Mutations in an antibody Fv modelled against a Sphingomonas DUF6894 protein

The starting design is an antibody Fv with these heavy-chain and light-chain sequences: VH: QVQLVQSGGGVVQPRRSLRLSCAASGFEVLFKNMHWVRQAPGKGLEWVAVISKLPGERYYADSVKGRFTVSRDNSKNTLYLQMNSLRAEDTSVYYCARESVFVLPGNRESKYFDTWGQGTLVTVSS VL: QPVLTQPPSASGSPGQRVTISCSGSSSNIGRNDVNWYQQLPGTAPKLLIYSNNKRPSGVPDRFSGSKSGTSASLAISGLQSEDEAVYYCAALDSSIPYGWVFGGGTKLTVL

Its target is a DUF6894 domain-containing protein from an unclassified Sphingomonas: MLFLLILSPVQDVGGSIPHTDEMERYFLYLNEPGSRIADDEGFLAVDLNDAIRVATAGAREIMAAEILSGKLCFATSIQILNGRGATMHTAWFKDLVLVTDR

This is the structural model for those sequences.
């Protein structure tokens, strides 16, 4: 209890927000049947896992809006590219929700 | 090209609610930080709210916190401002604005509003 | 009250140079780039200067910006009658996540 209060949060206060030169720029591509929509601005993330968190949130936001319209398309994905155009990850919508019958 | 078209304004009584809409074309709202900025009659610009590009964080000016909610509907490419518990001092022209980024060496980001909606007047009077 | 301080008015004759000041603090102009917006009567604001001193396409080079410390300045040379507008400075404020602060605006009159 006490060591968590004094060491972990205090030591992270000054260094918990990385400088922009320590971050990487990633780009999202929304792949839908028949279309591909690019995020031409990109975004900064500390690493690929951080970029995956952003893409996952986006996929779930899109799926939530689709469900409100009575639809859900599992063929959709979000690709994450680095600044050199290499695909680093693909977030498939079907992998980001659990569909259960019970 | 890039365009923001606003709707939803009008005259309302105090303590009532109103929702403003800002329809975007030429870009995807989920990939940009989107803001509301207001201007009281004869006064200057006041920042009101933002919904960030993914993952969609929302922040508010203290003057509206707890009363206003910013949101987006990606299927309609539209930004909304839900205004509850309206007061006379909320009387303003409300603008939606798109934030854009100029990327500098070392991934330093310089941000600015490159596109504004035409403005929507909200009048709160008894 | 606006967070950034601008003179409420400015004036000049055609062909002259006018400057408009903008004063802020360490949490905004001191740490963040300054933008300028032009608002013609009855219209929405329009981006005039970004990143302290850069002009978007379509903005004439007689508009220029600068920043020093916690202050910024907009200069308009070769003043023309169509420059009659209200001019706002703006910056992010690091104390407000994603939050912007504006000057009170300077109404420019061309004599």
């Amino acid at each position: 209890m006490l060591f968590l209060l004094i060491l972990s949060p205090v030591q992270d206060v000054g260094g918990s927000i990385p400088h922009t030169d320590e971050m990487e720029r990633y780009f999202l591509y929304l792949n839908e049947p028949g279309s591909r929509i690019a995020d031409d601005e990109g975004f900064l993330a500390v690493d690929l896992n951080d970029a995956i968190r952003v893409a996952t949130a986006g996929a779930r936001e899109i799926m939530a809006a689709e469900i409100l319209s009575g639809k859900l398309c599992f063929a959709t994905s979000i690709q994450i590219l680095n600044g050199r155009g290499a695909t680093m990850h693909t977030a498939w919508f079907k992998d980001l929700v659990l569909v259960t019958d019970r | 090209q890039v365009q923001l078209v606003q709707s939803g304004g009008g005259v309302v009584q105090p303590r009532r609610s109103l929702r403003l809409s800002c329809a975007a074309s030429g870009f995807e709202v989920l990939f940009k930080n989107m803001h509301w900025v207001r201007q009281a009659p004869g006064k200057g610009l006041e920042w009101v709210a933002v919904i960030s590009k993914l993952p969609g964080e929302r922040y508010y000016a203290d003057s509206v916190k707890g009363r206003f909610t910013v949101s987006r509907d990606n299927s309609k490419n539209t930004l909304y401002l839900q205004m509850n518990s309206l007061r006379a001092e909320d009387t303003s022209v409300y603008y939606c604005a798109r934030e854009s980024v100029f990327v500098l060496p070392g991934n330093r980001e310089s941000k600015y509003f490159d596109t504004w909606g035409q403005g929507t007047l909200v009048t709160v009077s008894s | 009250q606006p967070v950034l301080t601008q003179p409420p008015s400015a004036s000049g004759s055609p062909g002259q140079r006018v400057t408009i000041s903008c004063s802020g603090s360490s949490s905004n102009i001191g740490r963040n780039d300054v933008n300028w917006y032009q608002q013609l009567p009855g219209t929405a604001p329009k981006l005039l200067i970004y990143s302290n001193n850069k002009r978007p396409s379509g903005v004439p080079d007689r508009f220029s910006g600068s920043k020093s410390g916690t202050s910024a300045s907009l200069a308009i040379s070769g003043l023309q009658s169509e420059d009659e507008a209200v001019y706002y400075c703006a910056a992010l404020d690091s104390s407000i996540p994603y939050g912007w602060v504006f000057g009170g605006g300077t109404k420019l009159t061309v004599l």

Every structure and outcome here reflects a computed view of the interface, not a laboratory measurement. Residues are numbered sequentially along each chain, without an antibody numbering scheme.

The Fv sits on the target through its heavy chain. In CDR-H1, Leu30 meets target Ile62 on a helix, Phe31 lies against target Leu28, Ala38 and Asp39 on the strands, and Lys32 forms salt bridges with target Asp40 and Glu41. In CDR-H2, Lys53 also pairs with target Glu41, while Leu54 rests on target Gly58. Framework Arg72 pairs with target Glu61. From CDR-H3, Val101 leans on target Glu41, and Val103 and Glu109 meet target Arg25.

Each trial mutates the best design so far, called the template, and is judged against it.

1. Heavy-chain Val101Asn comes out far behind in the prediction. The valine lies against target Glu41, but the variant cannot be placed reliably, so the asparagine's contacts are unknown. Exchanging a compact nonpolar side chain for an amide may spoil a close fit against this target loop.

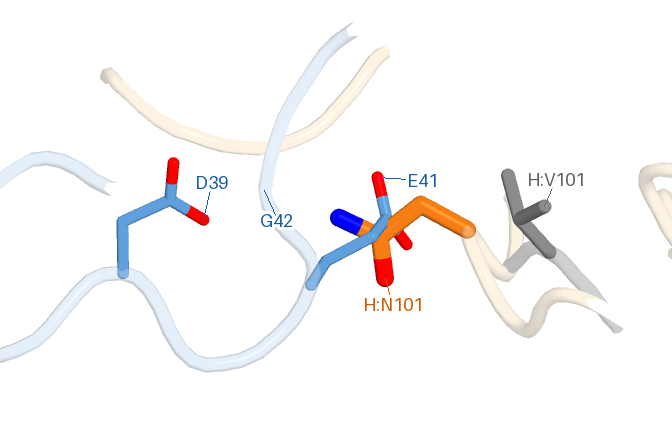
Heavy-chain Val101Asn is overlaid on the template's pose, with the old side chain gray, the new one orange and target Asp39, Glu41 and Gly42 blue. Only one of the repeated predictions is pictured each time, with dashes for its possible hydrogen bonds; only those that persist from model to model count as bonds in the text.

2. With heavy-chain Phe31Arg, predicted binding is about the same. The ring's packing on target Leu28 and Ala38 gives way to hydrogen bonds with the backbone of target Leu28, Ile37 and Ala38, while contact with target Asp39 persists. The Fv shifts, and the new polar bonds plausibly offset the lost packing. The template keeps phenylalanine.

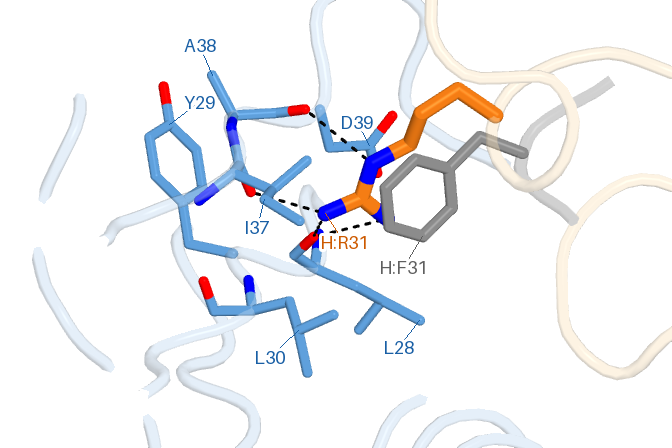
Heavy-chain Phe31Arg is shown with target Leu28, Ile37, Ala38 and Asp39.

3. Heavy-chain Pro55Met is predicted to improve binding. Proline only grazes target Val54 and Ala57, whereas methionine settles against both. Nearby, heavy-chain Leu54 moves from target Gly58 onto target Leu28 and Phe43, and heavy-chain Leu30 takes up the glycine contact. A longer, flexible side chain seems to cover this nonpolar helix face and help seat its neighbours. The mutation enters the template.

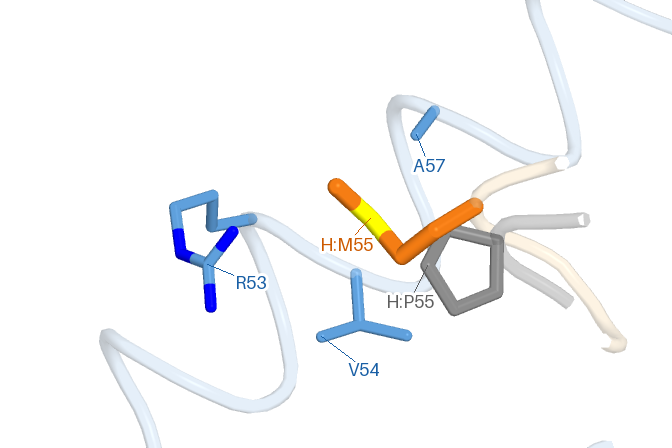
Heavy-chain Pro55Met appears beside target Arg53, Val54 and Ala57.

4. The modelled interaction gets much weaker with heavy-chain Val101Arg. Valine rests on target Glu41 and hydrogen-bonds to it through its own backbone. Arginine still touches that glutamate and bonds to its backbone, but brings a positive charge close to target Arg25. The pose moves, and heavy-chain Glu109 leaves target Leu44. Repulsion may contribute, although the asparagine result suggests a broader preference for a small nonpolar residue.

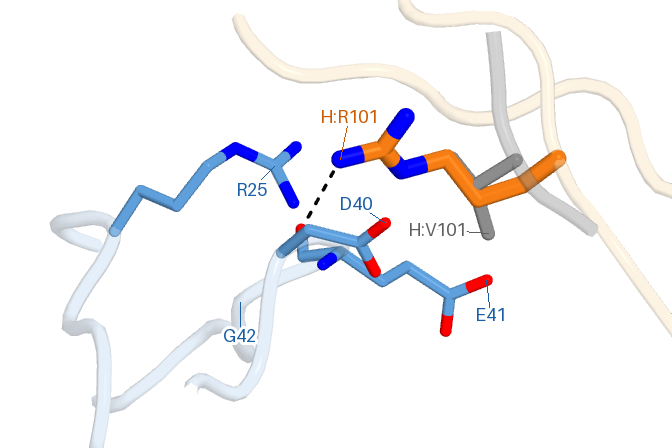
Heavy-chain Val101Arg is drawn with target Arg25, Asp40, Glu41 and Gly42.

5. Together, heavy-chain Leu30Phe and Leu54Ile outperform the template in silico. Both positions keep their partners: target Gly58 and Ile62 for the first, and target Leu28, Phe43 and Val54 for the second. Heavy-chain Phe31 gains contact with target Ile37, while heavy-chain Asn74 loses a hydrogen bond to target Glu61. Better shape matching is a likely explanation, since glycine leaves room on a helix for a flat ring. Neither mutation can be credited alone, and both are carried forward.

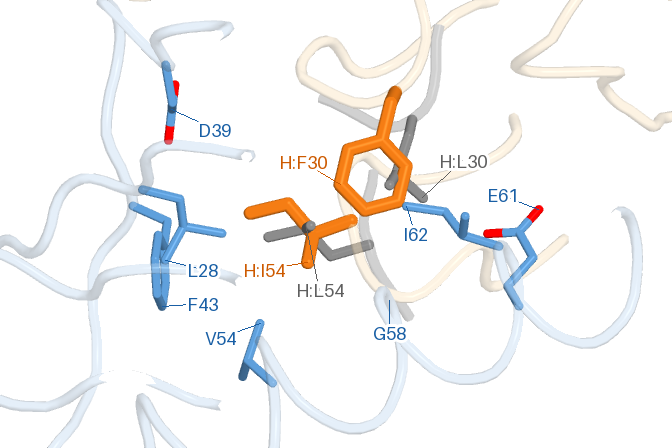
Heavy-chain Leu30Phe and Leu54Ile are shown among target Leu28, Phe43, Val54, Gly58 and Ile62.

6. Heavy-chain Arg108Ser leaves the modelled interaction essentially unchanged. Either side chain merely brushes target Thr20, so length and charge appear to matter little at this edge of the interface. Arginine stays in the template.

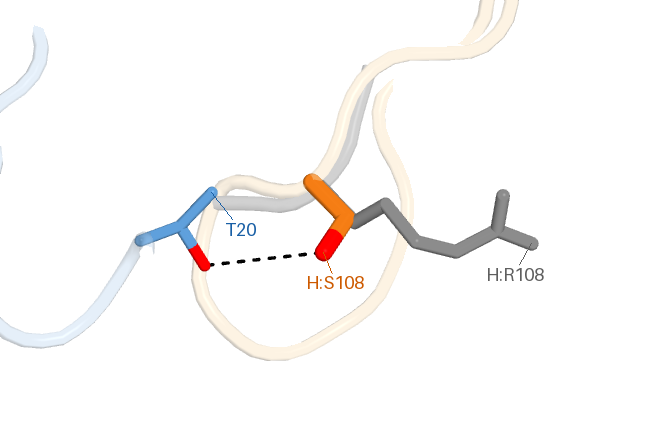
Heavy-chain Arg108Ser appears next to target Thr20.

7. Predicted binding is much weaker when heavy-chain Met55Leu and Glu109Asp are combined. Leucine holds target Val54 but loses methionine's contact with target Ala57. Aspartate preserves the salt bridge to target Arg25 but gives up glutamate's packing against that residue and target Leu44. Both replacements conserve chemistry while shortening reach, which may explain the loss, though their shares cannot be separated.

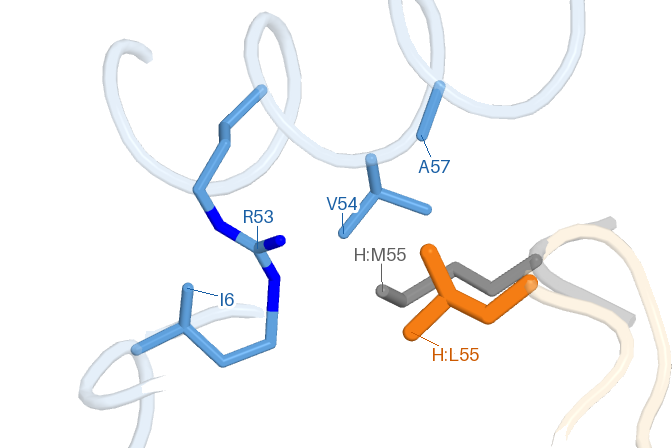
Heavy-chain Met55Leu is drawn with target Arg53, Val54 and Ala57.

8. Heavy-chain Gly56Lys underperforms by a wide margin in silico. Glycine scarcely reaches target Glu61, whereas lysine lies against it without forming a salt bridge, and heavy-chain Asn74 regains its hydrogen bond to that glutamate. These added contacts do not explain the result. Possibly CDR-H2 needs a backbone conformation that glycine adopts more easily than other residues.

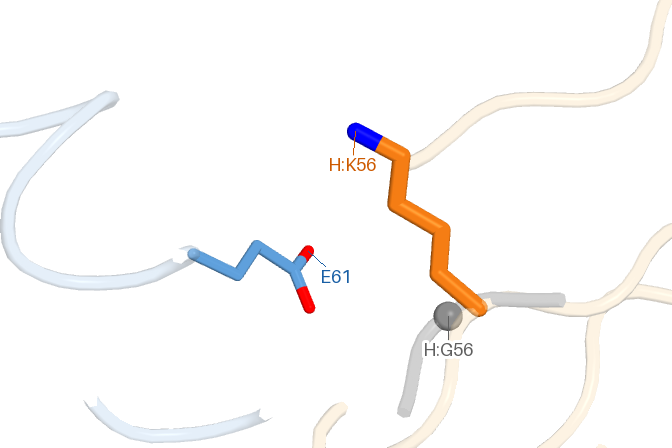
Heavy-chain Gly56Lys is shown beside target Glu61.

9. Heavy-chain Phe30Val with light-chain Ser94Arg is predicted to impair binding. Valine keeps the ring's contact with target Ile62 but no longer covers target Gly58, and the Fv shifts. The light-chain position has no lasting target contact before or after. Reduced coverage of the helix is the more visible explanation, but the pairing leaves it unproven.

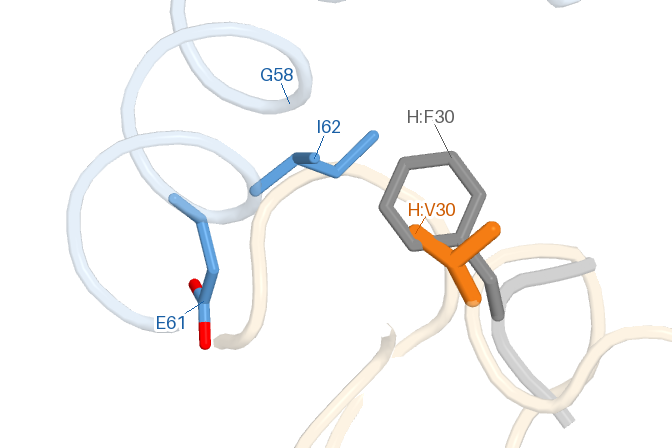
Heavy-chain Phe30Val appears with target Gly58, Glu61 and Ile62.

10. Light-chain Arg31Lys comes out about level in the prediction. Neither residue engages the target consistently, and the positive charge in CDR-L1 is conserved, so the interface probably experiences little difference. The mutation is not retained.

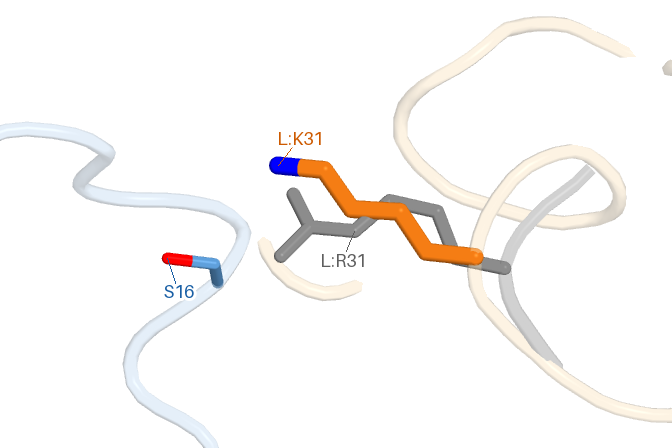
Light-chain Arg31Lys is drawn with target Ser16.

11. With heavy-chain Ile54Met and light-chain Tyr98Arg, the modelled interaction gets far weaker. Methionine touches target Leu28, Phe43 and Val54, just as isoleucine does, and neither light-chain residue holds a stable target contact. The contacts therefore offer no explanation. Methionine might fit less snugly, or replacing the tyrosine might disturb the antibody's own loops.

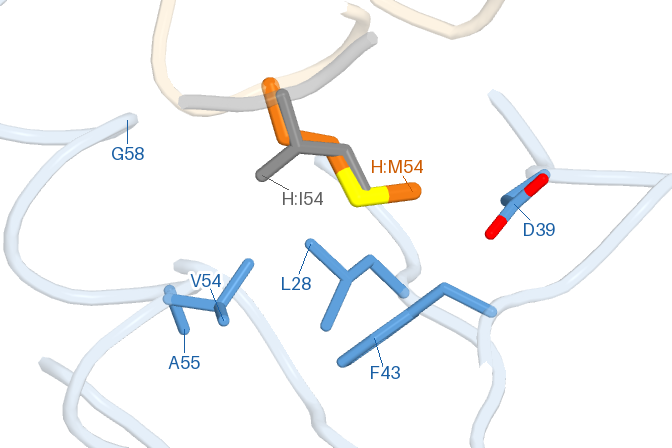
Heavy-chain Ile54Met is shown among target Leu28, Phe43 and Val54.

12. Heavy-chain Gly56Asp comes out behind in the prediction. Where glycine makes only glancing contact, aspartate presses a negative charge against target Glu61, and the salt bridge from heavy-chain Arg72 to that residue disappears. Repulsion is plausible, but charge cannot be the whole account, because lysine fares even worse. Both results suggest that this position accommodates a side chain poorly.

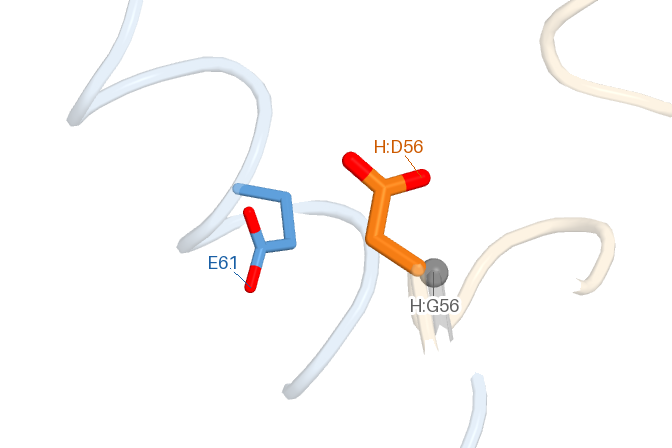
Heavy-chain Gly56Asp appears beside target Glu61.

13. Predicted binding holds roughly steady with heavy-chain Glu57Lys. The pose shifts, but neither glutamate nor lysine finds a regular partner on the target. That probably explains why a full charge reversal is tolerated so close to the contacting residues of CDR-H2. The template keeps glutamate.

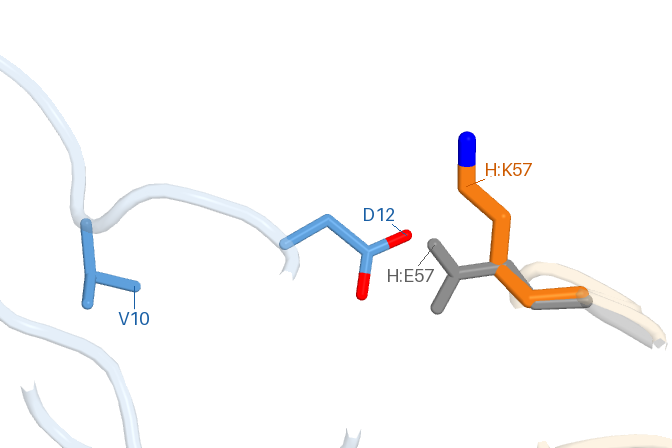
Heavy-chain Glu57Lys is drawn with target Val10 and Asp12.

14. Heavy-chain Phe31Met underperforms the template in silico. Phenylalanine spans target Leu28, Ile37, Ala38 and Asp39, and of these methionine retains only Ile37 and Asp39. Arginine, tolerated on an earlier template, still engages target Leu28 and Ala38 through their backbone. The inference is that reaching across these strands matters, whether by a broad ring or by hydrogen bonds.

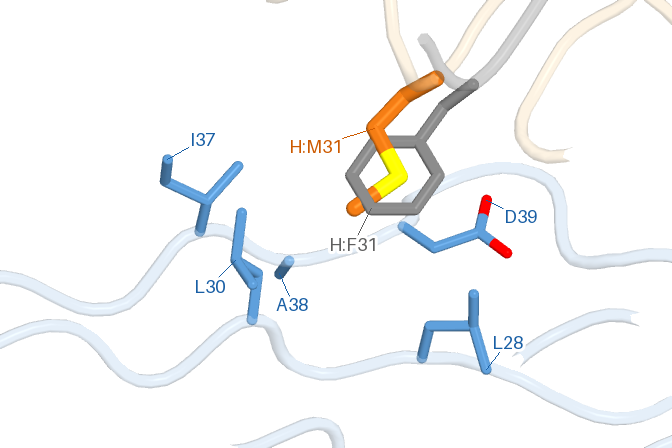
Heavy-chain Phe31Met is shown with target Leu28, Ile37, Ala38 and Asp39.

15. Heavy-chain Met55Pro, which restores the starting residue, is predicted to impair binding severely. Proline touches target Ala57 but loses target Val54. As the pose changes, heavy-chain Ile54 slides off target Phe43 and Val54 onto target Gly58, which heavy-chain Phe30 vacates. This largely reverses the rearrangement in trial 3 and supports the idea that methionine helps position the whole hydrophobic cluster.

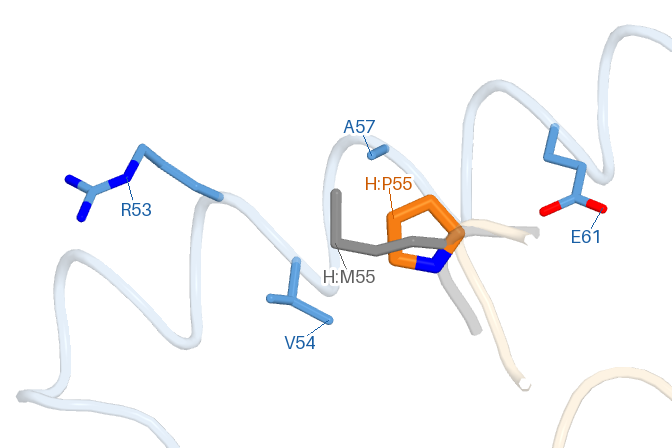
Heavy-chain Met55Pro appears with target Arg53, Val54, Ala57 and Glu61.

16. Predicted binding is weaker with heavy-chain Glu99Tyr. Glutamate only skims target Glu41, while tyrosine reaches target Gly14 in the N-terminal segment. Heavy-chain Glu109 now also lies near the like-charged target Asp12. That repulsion, or the strain of accommodating a ring at the base of CDR-H3, may outweigh the new contact.

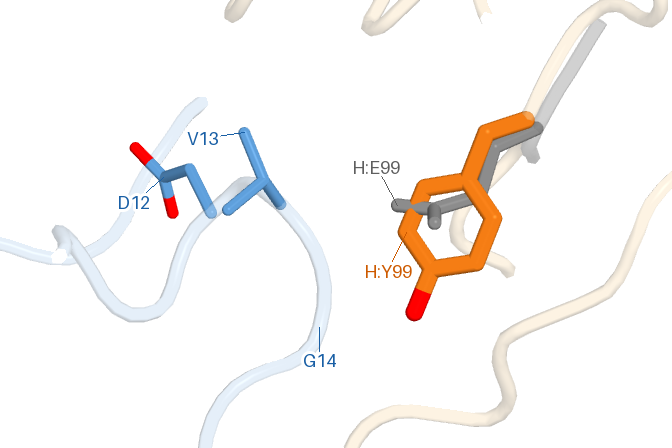
Heavy-chain Glu99Tyr is drawn with target Asp12, Val13 and Gly14.

The best design overall is the template from trial 5, carrying heavy-chain Leu30Phe, Leu54Ile and Pro55Met. It comes out far ahead of the starting design in the prediction, and its interface is modelled with confidence.

Its sequences are: VH: QVQLVQSGGGVVQPRRSLRLSCAASGFEVFFKNMHWVRQAPGKGLEWVAVISKIMGERYYADSVKGRFTVSRDNSKNTLYLQMNSLRAEDTSVYYCARESVFVLPGNRESKYFDTWGQGTLVTVSS VL: QPVLTQPPSASGSPGQRVTISCSGSSSNIGRNDVNWYQQLPGTAPKLLIYSNNKRPSGVPDRFSGSKSGTSASLAISGLQSEDEAVYYCAALDSSIPYGWVFGGGTKLTVL

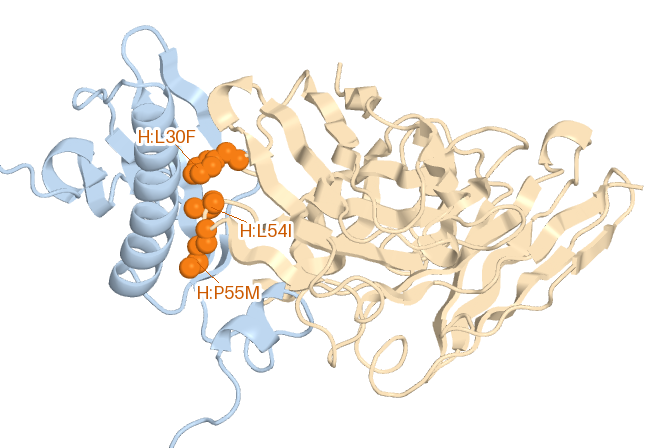
The whole final complex shows the target in pale blue and the Fv in pale orange, with the side chains of heavy-chain Leu30Phe, Leu54Ile and Pro55Met as orange spheres.

Against this target, the predictions favor close hydrophobic coverage of the helix face from Val54 to Ile62 and the neighbouring strands. The clearest preference is for methionine at heavy-chain position 55, where it spans target Val54 and Ala57. Heavy-chain Phe30 and Ile54 are favored as a pair, with the ring over target Gly58 and Ile62 and the branched side chain against target Leu28, Phe43 and Val54. Heavy-chain position 31 does best with a residue that reaches across the strands, as phenylalanine and arginine both do.

Around this patch, the favored model keeps complementary charges: heavy-chain Lys32 and Lys53 at the target's acidic Asp40–Glu41 loop, heavy-chain Arg72 at target Glu61, and heavy-chain Glu109 at target Arg25. None of these is tested in isolation. The predictions also favor keeping heavy-chain Gly56 and the compact, nonpolar Val101.

They disfavor proline at heavy-chain position 55, methionine at 31, either charge at 56, tyrosine at 99, and polar or bulky residues at 101. Shorter side chains at heavy-chain positions 30, 55 and 109 are also suspect, as are heavy-chain Met54 and light-chain Arg98, on the evidence of paired mutations. The changes tried at peripheral heavy-chain positions 57 and 108 and light-chain position 31 make little difference, and the predicted gains come from refining the nonpolar surface that already faces the target.